Mutating a minibinder against a bacterial Rieske (2Fe-2S) protein

The binder covers a patch of short strands and loops on a bacterial Rieske (2Fe-2S) protein. Two histidines and a tryptophan lie toward one end of the patch, a glutamine sits among valines and leucines in the middle, and a loop of mostly small or acidic residues forms the other end. The binder, a helical protein of 93 residues, lays helix 1 across this surface, with helices 2 and 4 alongside.

Target sequence: MVSKGVDLGAVEAFADGAVQRVEAGGRGLVVVRHGDVFYVLRDICPHQGARLSDGQVTGQVAECGLGGEAVLERDGEILVCPWHGWQFDLCTGRSLVDGEKNRVRSYPVRIAAGRVLLELD

Starting binder sequence: NDNLEISETEVKQRVLFILRKLIEAKRQGKSKKEMAEIAKMHIDDILRDMGILSKKLIRRYKNKFKRIAEDNLSDKYKPYANLALNYLEELLQ

Predicted starting complex, target first:
Amino acid sequence: MVSKGVDLGAVEAFADGAVQRVEAGGRGLVVVRHGDVFYVLRDICPHQGARLSDGQVTGQVAECGLGGEAVLERDGEILVCPWHGWQFDLCTGRSLVDGEKNRVRSYPVRIAAGRVLLELD
Amino acid sequence: NDNLEISETEVKQRVLFILRKLIEAKRQGKSKKEMAEIAKMHIDDILRDMGILSKKLIRRYKNKFKRIAEDNLSDKYKPYANLALNYLEELLQ
Repeated sequence: MVSKGVDLGAVEAFADGAVQRVEAGGRGLVVVRHGDVFYVLRDICPHQGARLSDGQVTGQVAECGLGGEAVLERDGEILVCPWHGWQFDLCTGRSLVDGEKNRVRSYPVRIAAGRVLLELD
Repeated sequence: NDNLEISETEVKQRVLFILRKLIEAKRQGKSKKEMAEIAKMHIDDILRDMGILSKKLIRRYKNKFKRIAEDNLSDKYKPYANLALNYLEELLQ
């Protein structure tokens, strides 16, 4: 309750699986919806500056499920850069490779009264 | 330029990217032949994007791709990585 969130719009304005660019607080941001969860990152790939909002969501390669089959997990929670395929964990903004060095700014999001509220700063 | 430095980070990203595409293709019922064409397409794009255009550079990329896949992937993912590696070897013939 310390600071007022930036209203990004109604939950229903974002389709499940949406990857949408918004402008908020003078920043280009990408909003990703996965079920009832929303993720917001800066809309710029740290590799060479592509707009992540032009990318797509997918899962990540798992170490291995039971039974040893190759699988993807966390479908809808990995954002793939459209230019060179760099992959980012939507929960943290970190690249799946060397994520401590390669990350995108991630912003907290909350849902209140059917609105998607973004916490800048 | 044969002196091009091939980034470990970029190769690791591409190993994971190609694996993801091939696993998705398998889930969609694609044949091994179709998956090999998908791997070929992505390798061609990667080599162009990274400027890896000479056989010397392709060999260095292939060797790094292979080592990274061996070091970071369990055995179940290696058949997918091998589709990409087989094409890279074909380019060196």

Every structure and binding outcome here comes from computation, not experiment. All mutations are in the binder, and each mutant is made from the best design so far and compared with it.

1. On helix 1, Thr9 rests on target Trp86 and hydrogen-bonds to Asp98, while the binder's Ile23 lies against target Val61, Ala70, Val71 and Leu72. How is binding affected by T9S with I23L? Prediction: Negatively. The mutant cannot be placed reliably on the target, so its contacts are unknown. Both mutations remove a branch near the backbone, which may loosen the fit, but neither can be blamed alone. The starting design stays.

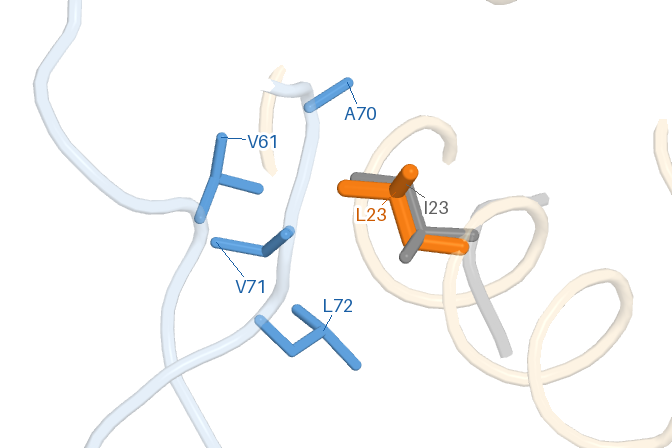
Close-up of I23L, with the old side chain gray, the new one orange, and target Val61, Ala70, Val71 and Leu72 blue. Only one of the repeated predictions is pictured each time, with dashes for its possible hydrogen bonds; the text goes by what most predictions agree on, which may be fewer bonds.

2. Leu16, midway along helix 1, only grazes target Val61, Gln87, Leu96 and Val97. Does L16I render the binder less effective at binding the target? Prediction: Yes, less effective. No dependable bound structure emerges. Isoleucine matches leucine in size and is similarly nonpolar, so the loss suggests that shape matters here. Leucine is kept.

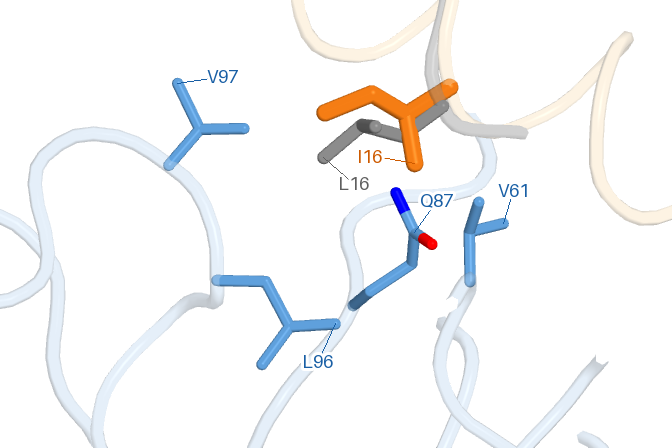
L16I beside target Val61, Gln87, Leu96 and Val97.

3. Arg14 on helix 1 leans on target His84 and hydrogen-bonds to its backbone. Is the R14T mutant likely to gain or lose affinity? Prediction: Likely to lose affinity. Its position on the target is uncertain, but threonine is probably too short to reach the backbone as arginine does. The mutation is dropped.

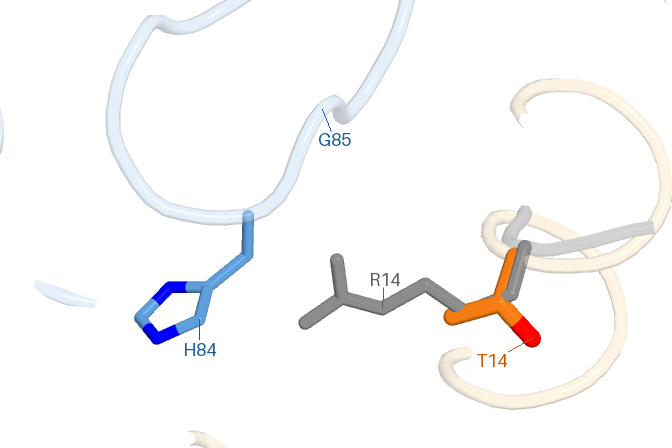
R14T near target His84 and Gly85.

4. Glu24 on helix 1 hydrogen-bonds to target Thr58 and lies against Leu72. Judge the E24V mutant: does binding drop? Prediction: No, it holds steady. Valine cannot form the hydrogen bond and only brushes target Leu72, which suggests that the glutamate's contacts add little overall. The starting design remains the best so far.

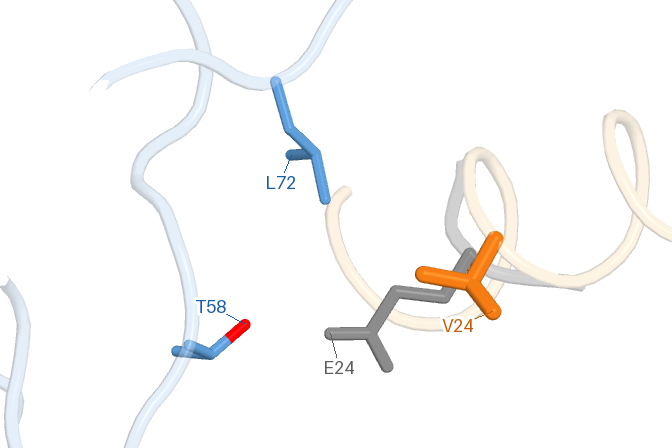
E24V with target Thr58 and Leu72.

5. Neither Ile46 on helix 2 nor Leu73 in a binder loop keeps a steady contact with the target. Does the mutant carrying I46Y and L73Y gain or lose affinity? Prediction: It gains affinity. Tyr46 settles against target His84, and Tyr73 skims target Val61. The binder's Leu16 now sits firmly on target Val61, Gln87 and Leu96. Meanwhile its Arg14 stops leaning on target His84, and its Tyr77 loses packing with target Ala62 and a hydrogen bond to the Val71 backbone. An aromatic ring meeting a histidine could explain the gain, though this mutant alone cannot separate the two mutations. Both are carried forward.

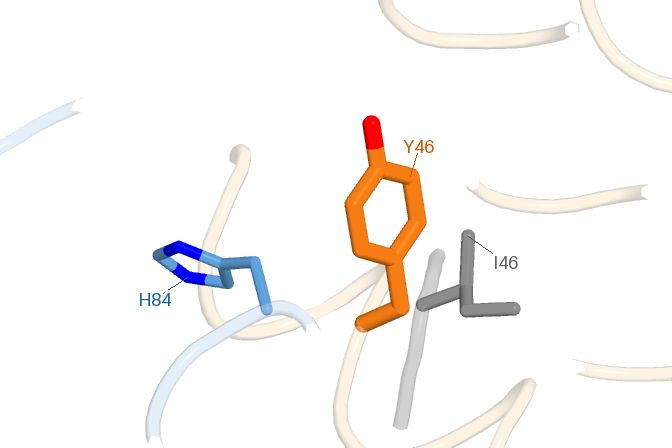
I46Y next to target His84.

6. On helix 1, Lys12 lies along target Val97, and the binder's Leu16 contacts target Val61, Gln87 and Leu96. Do K12H and L16G make this binder stickier? Prediction: No, far less sticky. The complex cannot be modelled with confidence. Glycine removes a nonpolar side chain and tends to destabilize helices, and histidine lacks lysine's flexible reach, so either could contribute. Neither is kept.

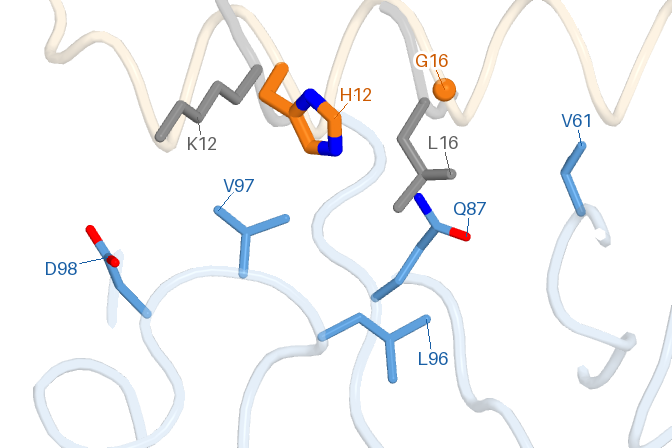
L16G and K12H with target Val61, Gln87, Leu96, Val97 and Asp98.

7. Glu10 on helix 1 touches and hydrogen-bonds to target His47, and the binder's Arg14 bonds to the backbone of target His84. How is binding affected by E10S with R14D? Prediction: Very negatively. No reliable placement is found. Both new side chains may be too short for the old bonds, and aspartate cannot stand in for arginine as a hydrogen-bond donor. Their separate effects are unknown, and the pair is discarded.

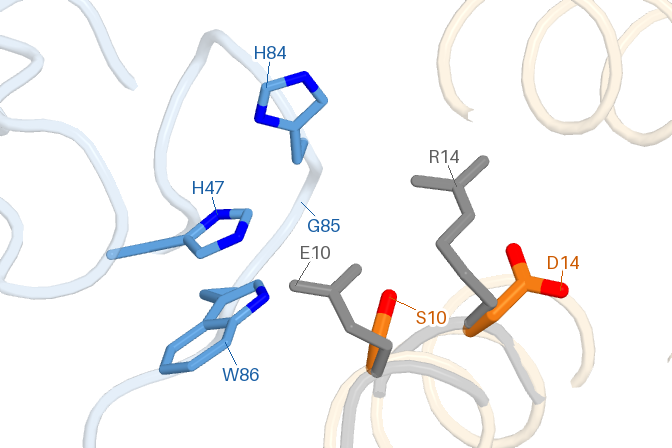
E10S and R14D near target His47, His84, Gly85 and Trp86.

8. Arg27, late in helix 1, makes only glancing contact with target Leu72. Does R27E render the binder less effective? Prediction: No, it is about equally effective. Glutamate lightly touches target Val71 and Leu72. In this design the position seems too loosely engaged for a charge reversal to matter. Arginine stays.

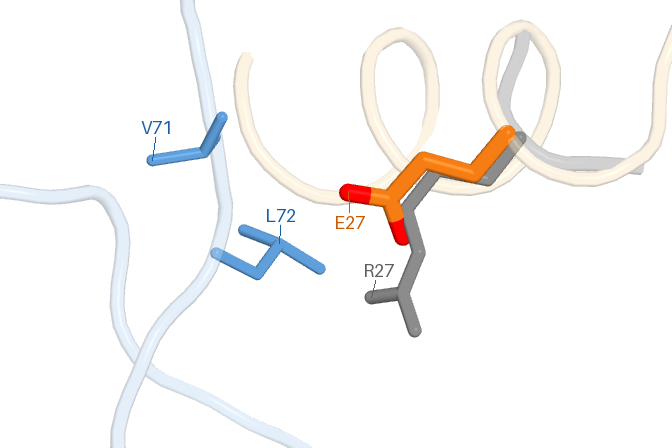
R27E beside target Val71 and Leu72.

9. In the best design so far, with its two added tyrosines, Glu24 on helix 1 still bonds to target Thr58 and rests on Leu72. Is E24V likely to gain or lose affinity in this setting? Prediction: Likely neither; affinity probably holds. Valine again just grazes target Leu72. On helix 4, Lys76 gains a hydrogen bond to the backbone of target Gly65, and the binder's Tyr77 regains packing with target Ala62. The glutamate again looks dispensable, but the mutation is not adopted.

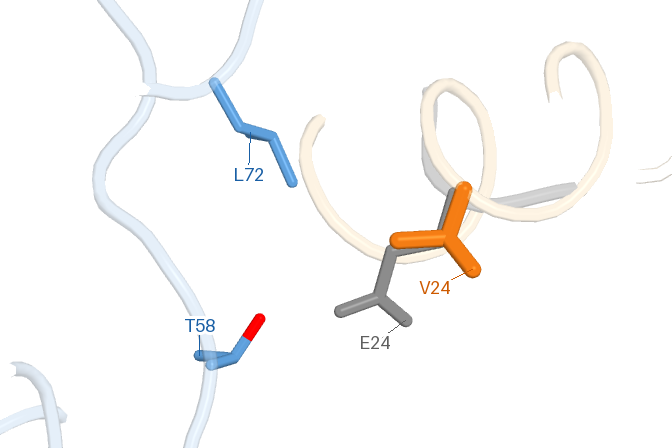
E24V alongside target Thr58 and Leu72.

10. Leu16 on helix 1 sits against target Val61, Gln87 and Leu96, while the binder's loop residue Tyr73 just reaches target Val61. Judge the mutant with L16A and Y73I: does binding drop? Prediction: Yes, it drops. The bound arrangement is too uncertain to read contacts from. Alanine may leave leucine's space unfilled, although the loop mutation could share the blame. Both are set aside.

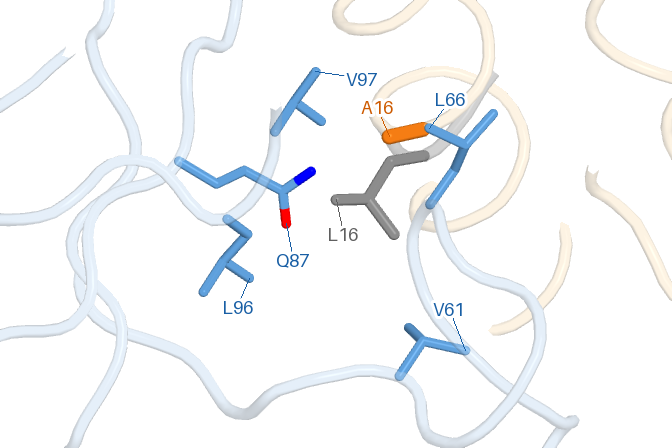
L16A with target Val61, Leu66, Gln87, Leu96 and Val97.

11. Asn3 in the binder's opening loop and Glu90 on helix 4 have no lasting contact with the target. Does the mutant with N3D and E90K gain or lose affinity? Prediction: Neither; affinity is about unchanged. The new residues also stay off the target, which probably explains why their charges make little difference. The best design so far stands.

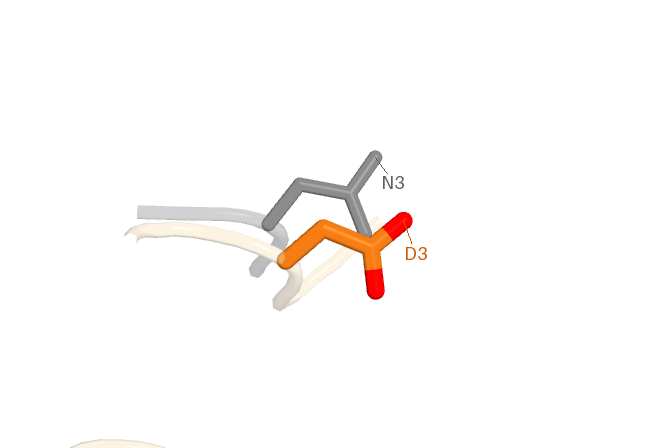
N3D, with no target residue close enough to be drawn.

12. Lys12 on helix 1 rests against target Val97. Does K12W make this binder stickier? Prediction: No, much less sticky. There is no trustworthy model of the new contacts. A bulky, rigid ring may not fit where a slender chain does, and losing a positive charge near target Asp98 might also hurt. Lysine is retained.

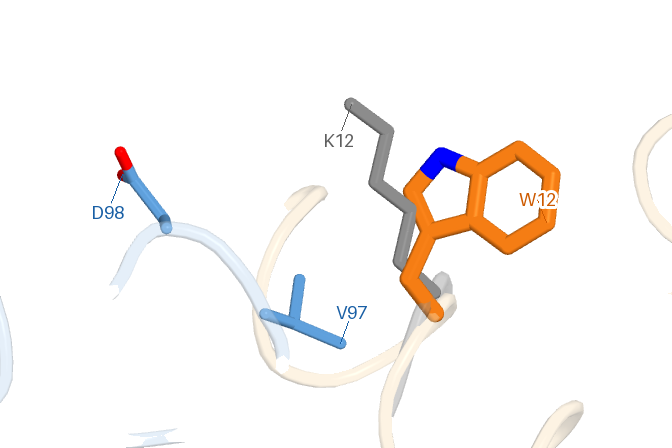
K12W near target Val97 and Asp98.

13. The binder's Leu16 contacts target Val61, Gln87 and Leu96. A turn along helix 1, Arg20 lies across target Thr58, Leu72 and Val80 and hydrogen-bonds to Gln87. How is binding affected by L16H with R20H? Prediction: Negatively. Both histidines bond to target Gln87. The binder's His16 touches target Val97 in place of leucine's packing partners, and its His20 keeps target Thr58 and Leu72 but loses Val80. Its Glu24 also loses the bond to target Thr58. The added polar contact may not repay the lost nonpolar packing. Neither mutation is kept.

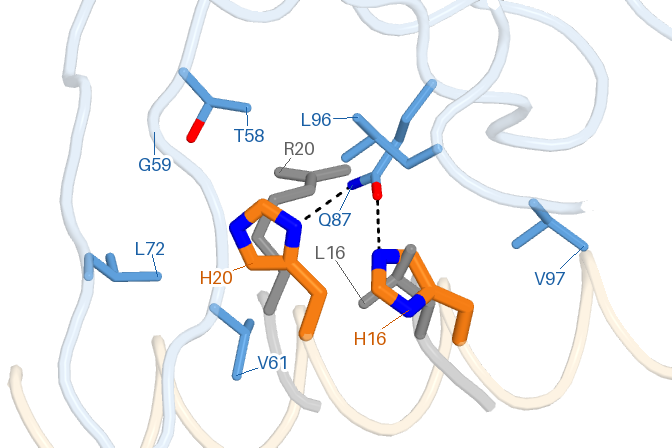
R20H and L16H with target Thr58, Val61, Leu72, Gln87, Leu96 and Val97.

14. Tyr73 in the binder's loop lightly touches target Val61. Does Y73L, a return to the starting residue, render the binder less effective? Prediction: No, it is about equally effective. Leu73 makes no steady contact. The binder's Leu16 loses its close packing on target Val61, Gln87 and Leu96, while its Tyr77 regains target Ala62. Since this mutant differs from the start only by I46Y, that mutation appears to carry the gain in mutant 5. The best design so far keeps Tyr73.

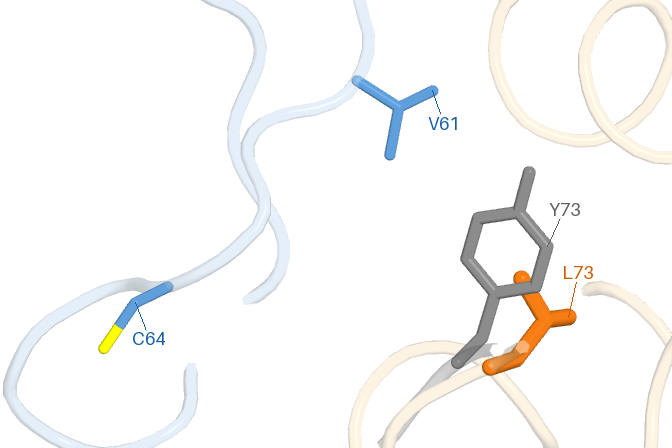
Y73L beside target Val61 and Cys64.

15. Leu16 on helix 1 nestles among target Val61, Gln87 and Leu96. Is the L16N mutant likely to gain or lose affinity? Prediction: Likely to lose affinity. Asparagine touches and hydrogen-bonds to target Gln87 but gives up Val61 and Leu96. It branches much as leucine does, so the site seems to need nonpolar character as well as shape. Leucine stays.

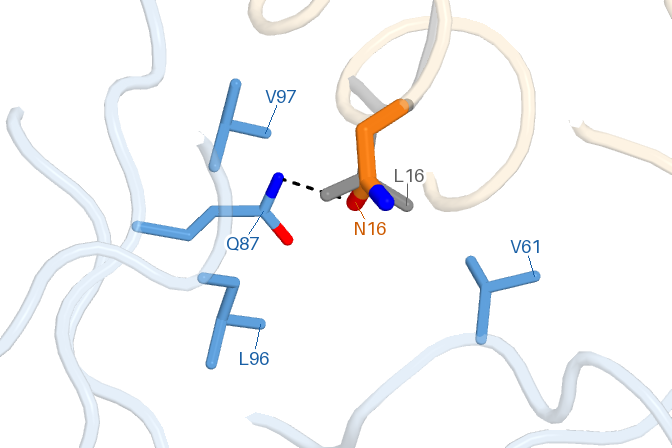
L16N among target Val61, Gln87, Leu96 and Val97.

16. Arg20 on helix 1 contacts target Thr58, Leu72 and Val80 and hydrogen-bonds to Gln87. Judge the R20T mutant: does binding drop? Prediction: No, it climbs sharply. Threonine loses target Val80 but keeps Thr58, Leu72 and the bond to Gln87. The binder's Arg27 gains a salt bridge with target Asp75 and its Tyr77 packs against target Ala62, while its Ile23 leaves target Val61. A compact side chain may do arginine's job with less crowding and less flexibility to give up, letting the helix seat better. R20T is carried forward.

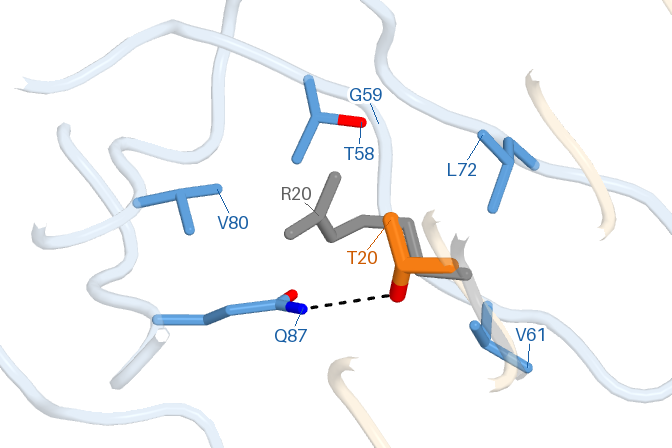
R20T with target Thr58, Gly59, Val61, Leu72, Val80 and Gln87.

17. Ile23 on helix 1 rests on target Ala70, Val71 and Leu72. Tyr77 on helix 4 contacts target Val61, Ala62 and Ala70 and hydrogen-bonds to the Ala62 backbone. Does the mutant with I23W and Y77F gain or lose affinity? Prediction: It loses a great deal. Tryptophan keeps isoleucine's partners and adds a bond to the backbone of target Ala70. Phenylalanine touches target Val61, Glu63 and Ala70 but has no hydroxyl to bond with Ala62. The binder's Thr20 shifts from target Leu72 to Val61, its Leu16 loses target Val61, and its Arg27 loses target Leu72. Added bulk, the missing bond or both could be responsible. The pair is dropped.

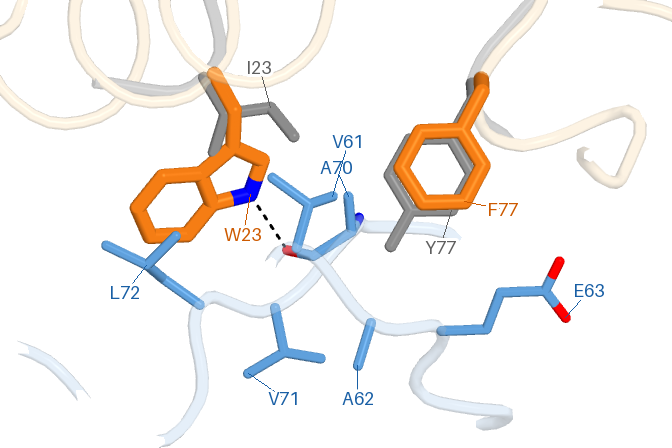
Y77F and I23W with target Val61, Ala62, Glu63, Ala70, Val71 and Leu72.

18. With Thr20 now a turn away on helix 1, Leu16 still meets target Val61, Gln87 and Leu96. Does L16H alone make this binder stickier? Prediction: No, far less sticky. Histidine lies against target Val61, Leu96 and Val97, so the contacts do not explain a loss this large. Burying a polar ring among nonpolar side chains may be costly. Leucine is kept.

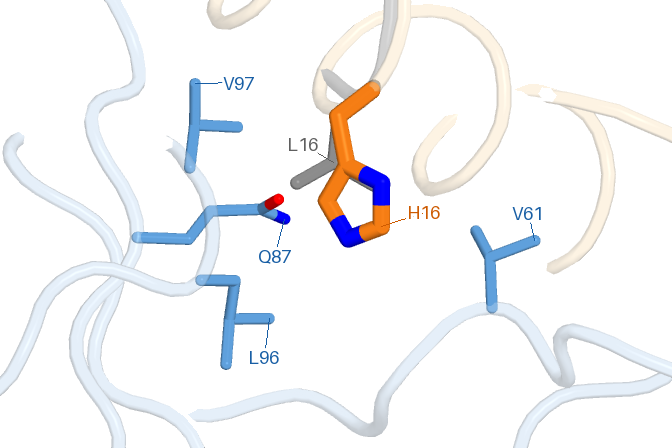
L16H beside target Val61, Gln87, Leu96 and Val97.

19. Lys26 on helix 1 has no steady target partner, while Met50 on helix 2 leans on target His84. How is binding affected by K26R with M50E? Prediction: Very negatively. Arginine only brushes target Glu69, and glutamate makes no lasting contact. The binder's Arg14 loses its bond to target His84, and its Arg27 and Tyr73 come off target Leu72 and Val61, respectively. New packing by its Thr9, Ile23 and Glu24 does not compensate. A weaker hold on target His84 is a plausible cause, though neither mutation is tested alone. Both are discarded.

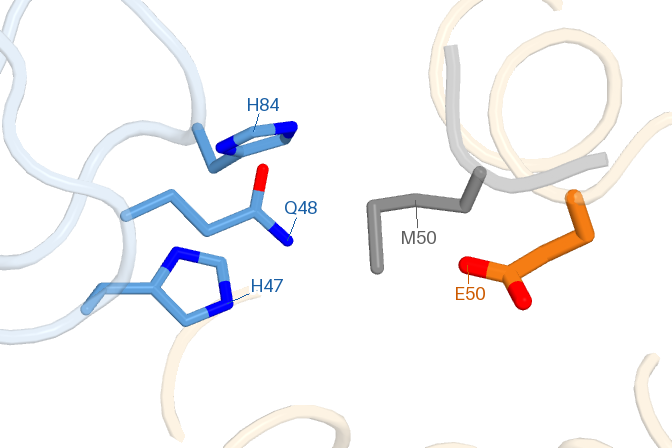
M50E near target His47, Gln48 and His84.

The best design overall is mutant 16, which carries R20T, I46Y and L73Y. It is predicted to bind far better than the start, and its interface is modelled with confidence.

Final binder sequence: NDNLEISETEVKQRVLFILTKLIEAKRQGKSKKEMAEIAKMHIDDYLRDMGILSKKLIRRYKNKFKRIAEDNYSDKYKPYANLALNYLEELLQ

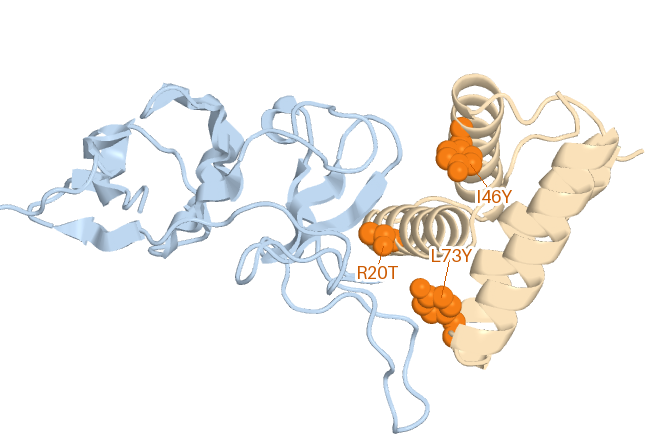
The whole final complex, with the target pale blue, the binder pale orange, and the side chains that differ from the start as orange spheres.

The predictions favor a binder whose helix 1 fits closely across the middle of the patch. At position 16 they favor leucine, facing target Val61, Gln87 and Leu96, over polar or differently branched residues. At position 20 they strongly favor compact threonine over arginine, with the hydrogen bond to target Gln87 preserved. The binder's Gln13 and Phe17 also contact this region, around target Trp86 and Gly85, but are never varied.

At the histidine end, the predictions favor surrounding target His84 with a tyrosine at binder position 46 and a long hydrogen-bond donor, arginine, at 14. Nearby, a slender lysine at 12 suits target Val97. Evidence from paired mutations, which is less certain, supports keeping the binder's Met50 on target His84, its Glu10 on target His47 and its Thr9 on target Trp86. At the other end, similar evidence supports its Ile23 against target Ala70 to Leu72 and its Tyr77 bonded to the target Ala62 backbone.

Binder positions 3, 24, 73 and 90 tolerate the mutations tried, as does 27, though only tested before its salt bridge with target Asp75 forms. The predictions argue against a bulky ring at 12, a short side chain at 14, and trading the nonpolar fit at 16 for an extra hydrogen bond.